A tyrosine stands out on the helical side of this binding site, among small greasy side chains and beside an exposed strand edge. It belongs to the target, an Asp23/Gls24 family envelope stress response protein from Calorimonas adulescens. Every structure and outcome here is computed, and nothing has been measured.

Target sequence, possibly a single domain: MAMAVYTKELGTVEISDDVVAAIAGLVTLEIKGVANMSGGVVDGITEVIGRKNLAKGIKVKSNERDVTIDANIVINYGDSIPEVSDNIQRKIKNDVEKYTGLNVVGVNVHVVGISQPEEAKNQQASREDTLQDVVQTT

Starting 70-residue minibinder: DALERFRAAVERLIRILARFFSEAGYDLQSVDVVPDPDDPNRLTIRMEFRDRETGEPIYQNFTLRFRDLQ

Each step mutates the baseline, the best design so far. Mutated residues are always the binder's, and the residues they touch are the target's.

Step 1 makes F6M, R12L and F20W in the binder's first helix. Phe6 touches target Leu10 and Val13, Arg12 has no steady partner, and Phe20 meets Leu26, Val27 and Tyr99. Would the variant bind less well than the baseline?

Prediction: Yes, far less well, and it cannot be placed reliably. Tryptophan may be too bulky here, but any of the three could be responsible.

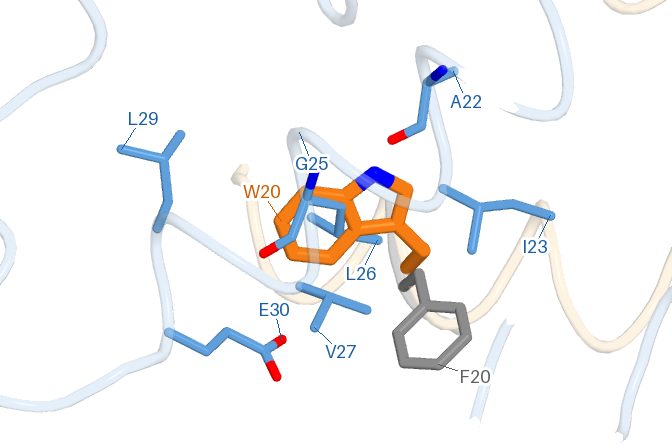
F20W, overlaid on the earlier pose near target Ile23, Leu26 and Val27, with the old side chain gray, the new one orange and the target blue. Dashes in these pictures mark polar contacts in a single prediction; only those that persist from model to model count as bonds in the text.

Step 2 makes F21L and I58F. Phe21 rests on target Leu26 and Leu54, while Ile58 grazes Lys52. Would binding be better or worse?

Prediction: Worse, with an uncertain pose. Leucine might not bridge the two target leucines as the ring does.

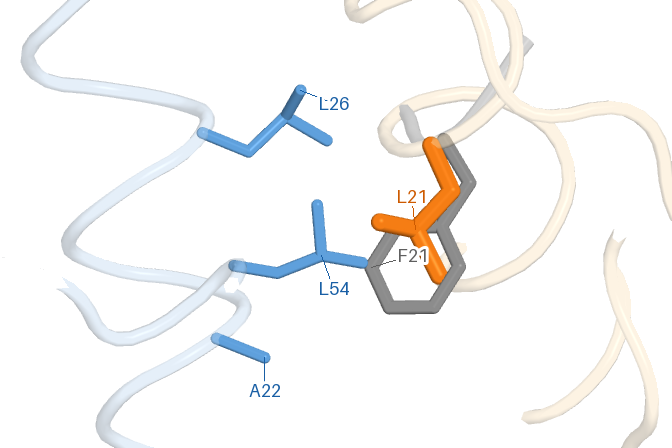
F21L, overlaid on the earlier pose near target Ala22, Leu26 and Leu54.

Step 3 makes N61P and T63I. Asn61, in a loop, brushes target Asp18, and Thr63, in the third strand, pairs backbones with Ser16. True or false: the binder no longer binds as well.

Prediction: False, it binds better, and both mutations are kept. Ile63 preserves the pairing, and Pro61 only skims Ser16 and Asp18. Binder Phe6 gains target Thr12 and Phe62 gains Ala22, though Leu64 loses Val13. Rigid proline and strand-friendly isoleucine may steady the binding strand.

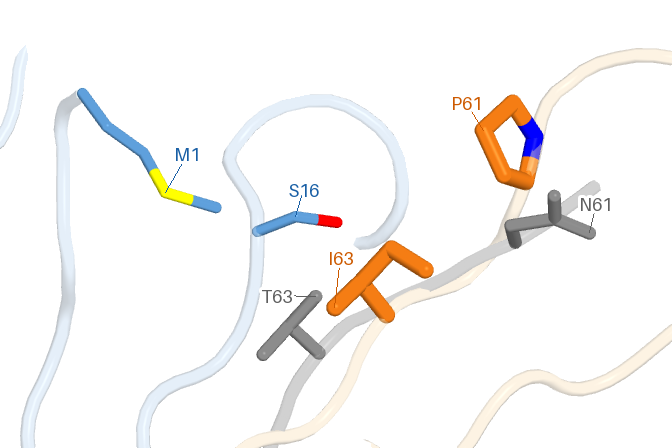
T63I and N61P with target Met1 and Ser16.

Step 4 makes R42K. Arg42 forms a salt bridge with target Glu14. Would this weaken binding?

Prediction: No, it is about the same, so Arg42 stays. Lysine keeps the bridge, suggesting that either positive side chain serves.

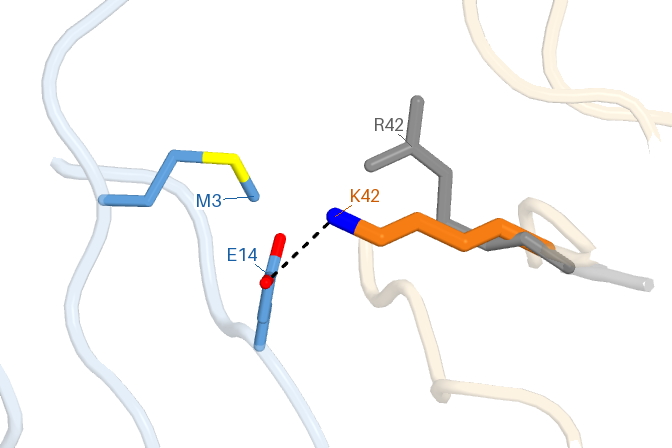
R42K with target Met3 and Glu14.

Step 5 makes L13A, P57L and Q60M. Leu13 touches target Ile15, Pro57 skims Arg51 and Lys52, and Gln60 hydrogen-bonds to Asn53. Does binding improve or decline?

Prediction: It declines, and no dependable pose emerges. Alanine's shorter reach or methionine's lack of an amide could contribute.

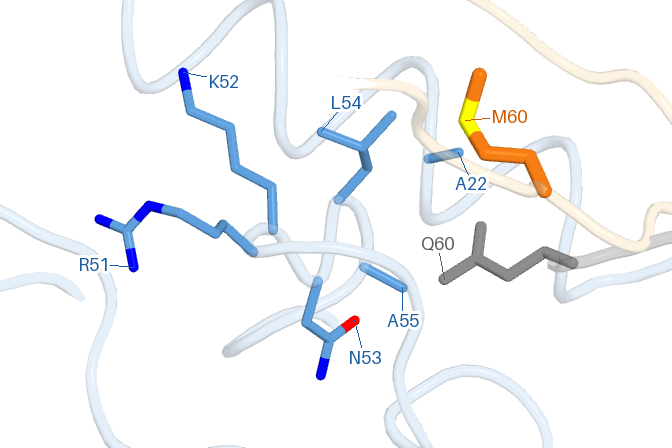
Q60M with target Lys52, Asn53 and Leu54.

Step 6 makes L13Q, replacing the leucine against target Ile15. True or false: binding weakens.

Prediction: False, it strengthens, and Gln13 joins the baseline. Its amide hydrogen-bonds to the backbone of target Tyr99, a bond leucine's side chain cannot make. That probably outweighs the packing lost here and at binder Phe6.

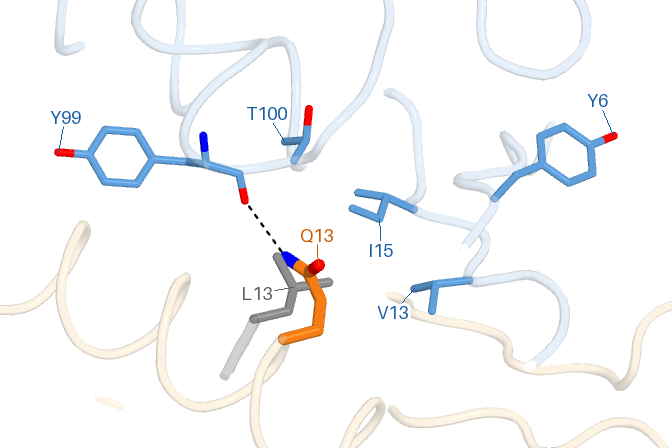
L13Q with target Ile15, Tyr99 and Thr100.

Step 7 makes A24V, E56F and Q60Y. Ala24 grazes target Leu26, Glu56 grazes Gly50 and Arg51, and Gln60 now lies against Asp18. Would the variant bind less well?

Prediction: Yes, less well. Tyr60 stays on Asp18, Val24 makes only glancing contact and Phe56 finds no partner. Binder Tyr59 loses its backbone bond to target Lys52 and Phe21 loses Leu54, so the added bulk may unsettle the loop contacts.

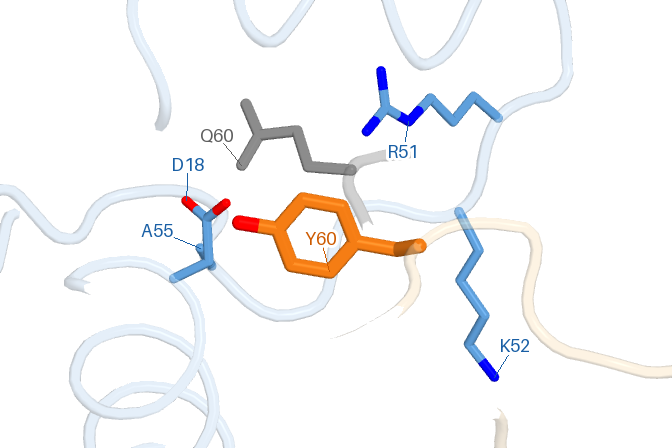
Q60Y with target Asp18, Arg51 and Lys52.

Step 8 makes A24R, Y59P and F62M. Ala24 grazes target Leu26. Tyr59 touches Thr46, Arg51 and Asn53 and pairs backbones with Lys52, while Phe62 covers Asp18, Val19 and Ala22. Is binding better or worse?

Prediction: Better, and all three carry forward. Arg24 lies along Leu26 and forms a salt bridge with Glu30, despite the like charge of target Lys91 nearby. Pro59 rests on Arg51 and Lys52, and Met62 on Val19 and Ala22. The bridge plausibly helps, but the credit cannot be divided.

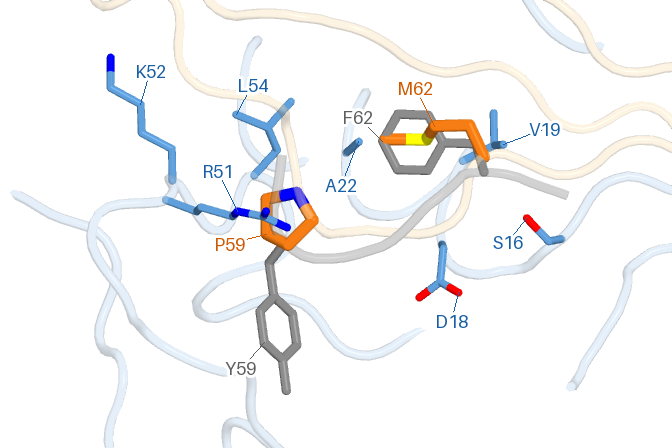
F62M and Y59P with target Val19, Ala22, Arg51 and Lys52.

Step 9 makes A2D and L64G. Ala2 has no steady partner, and Leu64 sits against target Ile15. True or false: binding suffers.

Prediction: True, severely. Asp2 reaches Glu9, but Gly64 only brushes Glu14. The binder shifts, and its Gln60 loses hydrogen bonds to target Asn53 and Leu54. Removing a hydrophobic anchor is the likelier cause.

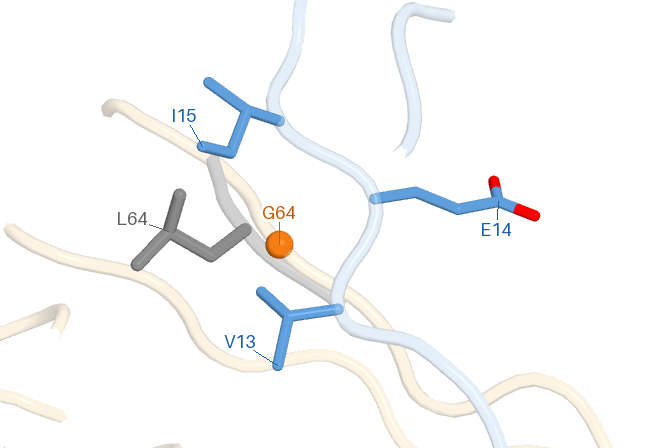
L64G with target Val13, Glu14 and Ile15.

Step 10 makes A9M, S22Y and Q60L. Ala9 and Ser22 lack steady contacts, while Gln60 hydrogen-bonds to target Asn53 and the Leu54 backbone. Would binding be weaker?

Prediction: Yes, weaker. In a shifted pose, Met9 reaches Val13, Tyr22 remains unpartnered and Leu60 moves to Asp18 and Val19. The new packing apparently fails to replace the polar grip on the target's loop.

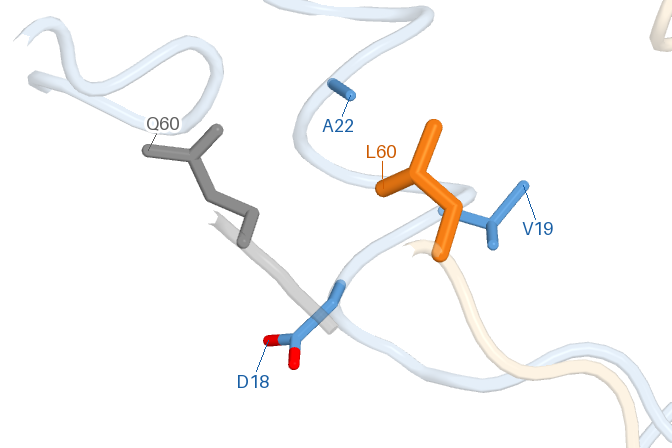
Q60L, with the old binder overlaid on the new pose, near target Asp18, Val19 and Ala22.

Step 11 makes Q13L and E23W. Gln13 bonds to the backbone of target Tyr99, and Glu23 has no steady contact. Is the result better or worse?

Prediction: Worse. Leu13 returns to Ile15, and Trp23 hardly reaches Tyr99. Losing the hydrogen bond is a likely reason, in line with step 6.

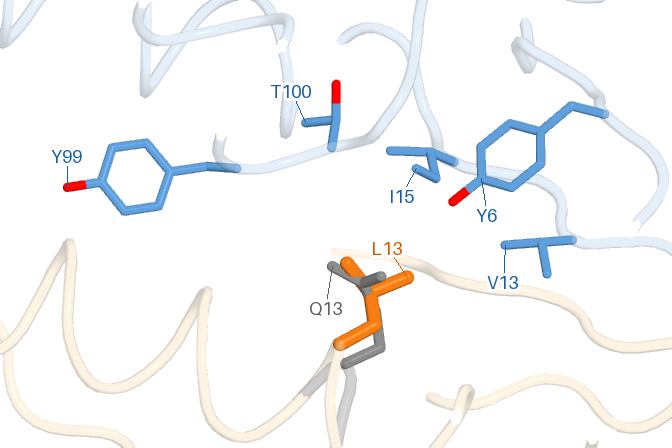
Q13L with target Ile15, Tyr99 and Thr100.

Step 12 makes Q13R and Q60F. Gln13 bonds to target Tyr99, and Gln60 to Asn53 and Leu54. True or false: the variant binds less well.

Prediction: True, far less well. Arg13 keeps the bond and adds Thr100, whereas Phe60 trades its hydrogen bonds for contact with Asp18 and Ala55. Binder Asp51 also loses its salt bridge to target Lys52. Suspicion falls on Phe60, though it is not tested alone.

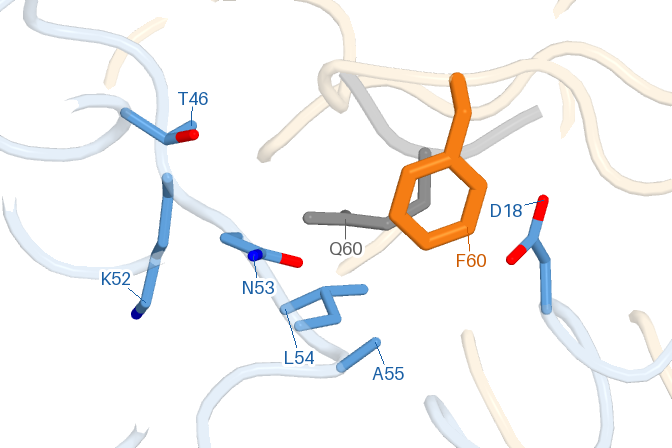
Q60F with target Asp18, Asn53, Leu54 and Ala55.

Step 13 makes Y26T, I58D and R65N. Tyr26 covers target Leu26, Lys52 and Leu54, and Ile58 touches Leu54. Arg65 lies against Met3 and Glu14, pairing backbones with the latter. Would binding fall?

Prediction: Yes, sharply. Thr26 only grazes Leu54, Asp58 sets a charge against that leucine, and Asn65 retains just the backbone pairing. Poorer cover of hydrophobic surface may explain the drop.

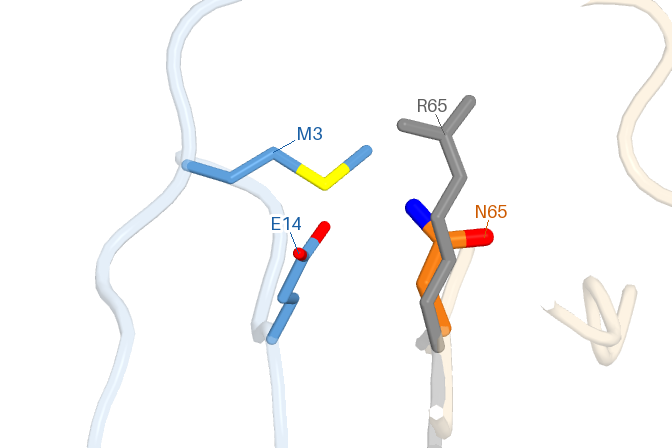
R65N with target Met3 and Glu14.

Step 14 makes L64G alone, removing the side chain on target Ile15. Is binding better or worse?

Prediction: Far worse, so this mutation suffices for a drop like that in step 9. Gly64 merely skims Glu14, and binder Gln60 loses its bond to target Leu54. Glycine probably leaves a gap and loosens the strand.

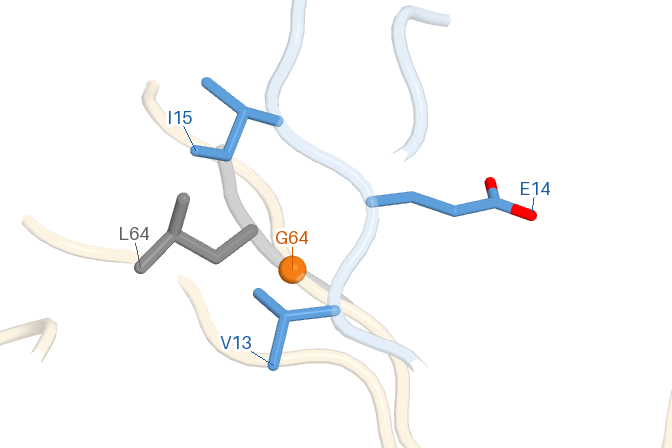
L64G alone with target Val13, Glu14 and Ile15.

Step 15 makes P57W and L64V. Pro57 brushes target Arg51, and Leu64 rests on Ile15. True or false: binding deteriorates.

Prediction: True, it is weaker. The pose shifts, with Trp57 skimming Gly50 and Arg51, and Val64 skimming Thr12 and Val13. Valine suits strands but may be too short to reach Ile15.

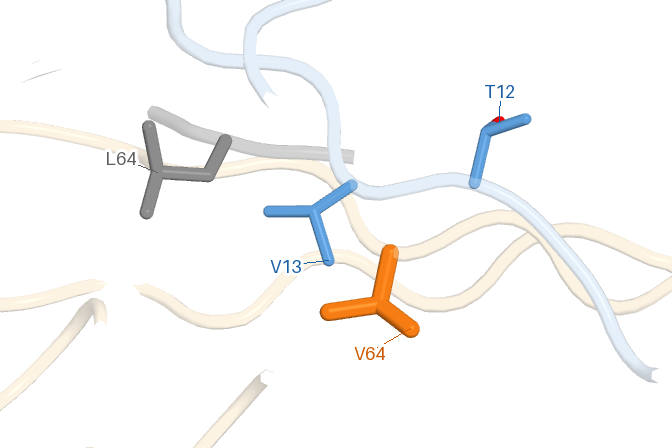
L64V, with the old binder overlaid on the new pose, near target Thr12 and Val13.

Step 16 makes L17V, F20Y and E56D. Leu17 touches target Val19 and Tyr99. Phe20 nestles among Ile23, Leu26, Val27 and Tyr99, while Glu56 grazes Gly50 and Arg51. Would the variant bind less well?

Prediction: Yes, much less well, with no trustworthy pose. A shortened side chain at 17 and a hydroxyl in a greasy pocket are both possible causes.

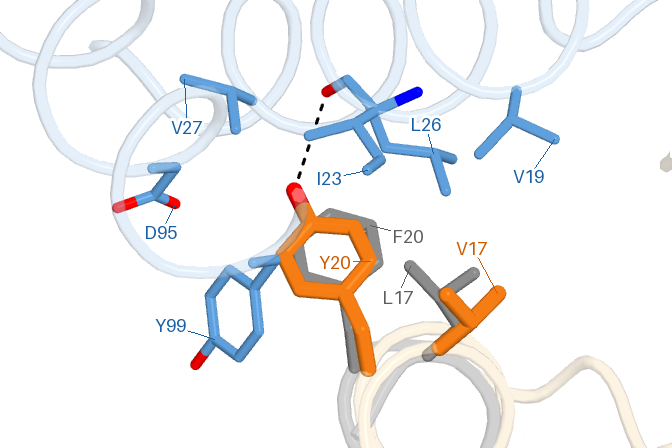
F20Y and L17V with target Val19, Ile23, Leu26, Val27 and Tyr99.

Step 17 makes F20S, R24H and M62Q. Phe20 fills that same pocket, Arg24 bridges to target Glu30, and Met62 covers Val19 and Ala22. Does binding rise or fall?

Prediction: It falls steeply, and the placement is unreliable. Two hydrophobic contacts turn polar and mostly neutral histidine replaces a charge, so the causes cannot be separated.

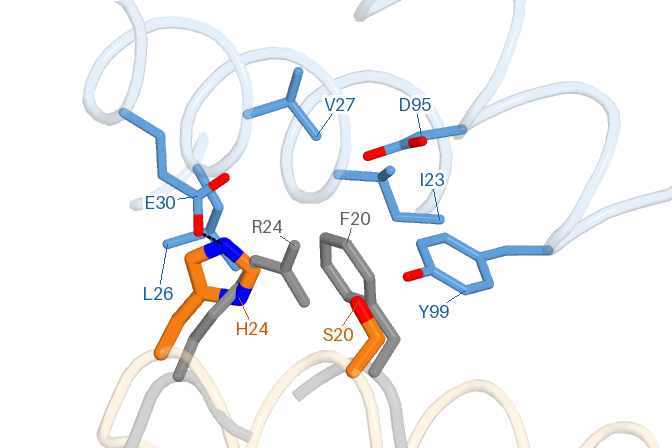
R24H and F20S with target Leu26, Val27, Glu30 and Tyr99.

The best design overall comes from step 8 and carries L13Q, A24R, Y59P, N61P, F62M and T63I. It is predicted to bind far better than the start, with a confidently modelled interface.

Final sequence: DALERFRAAVERQIRILARFFSERGYDLQSVDVVPDPDDPNRLTIRMEFRDRETGEPIPQPMILRFRDLQ

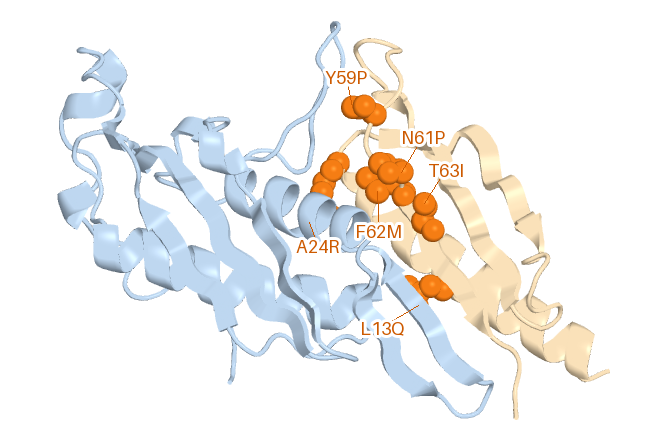
The final complex, with the target pale blue, the binder pale orange and side chains that differ from the start as orange spheres.

For this target, the predictions favor a binder strand that pairs with target Thr12, Glu14 and Ser16, anchored by Leu64 on Ile15. They also favor a hydrophobic helix face, with binder Leu17, Phe20 and Phe21 covering the surface from target Val19 to Val27, along with Leu54 and Tyr99. Binder Tyr26 and Met62 extend that cover.

Around this core, the favored polar contacts are binder Gln13 to the target Tyr99 backbone, Gln60 to Asn53 and Leu54, Arg24 to Glu30, and a positive residue at binder position 42 facing Glu14. Single mutations directly support Gln13, Leu64 and the tolerance of lysine at 42, while the rest is inferred from contacts and combined changes. The predictions argue against shrinking Leu64 and, less directly, against replacing Phe20 or putting a hydrophobic side chain in place of Gln60.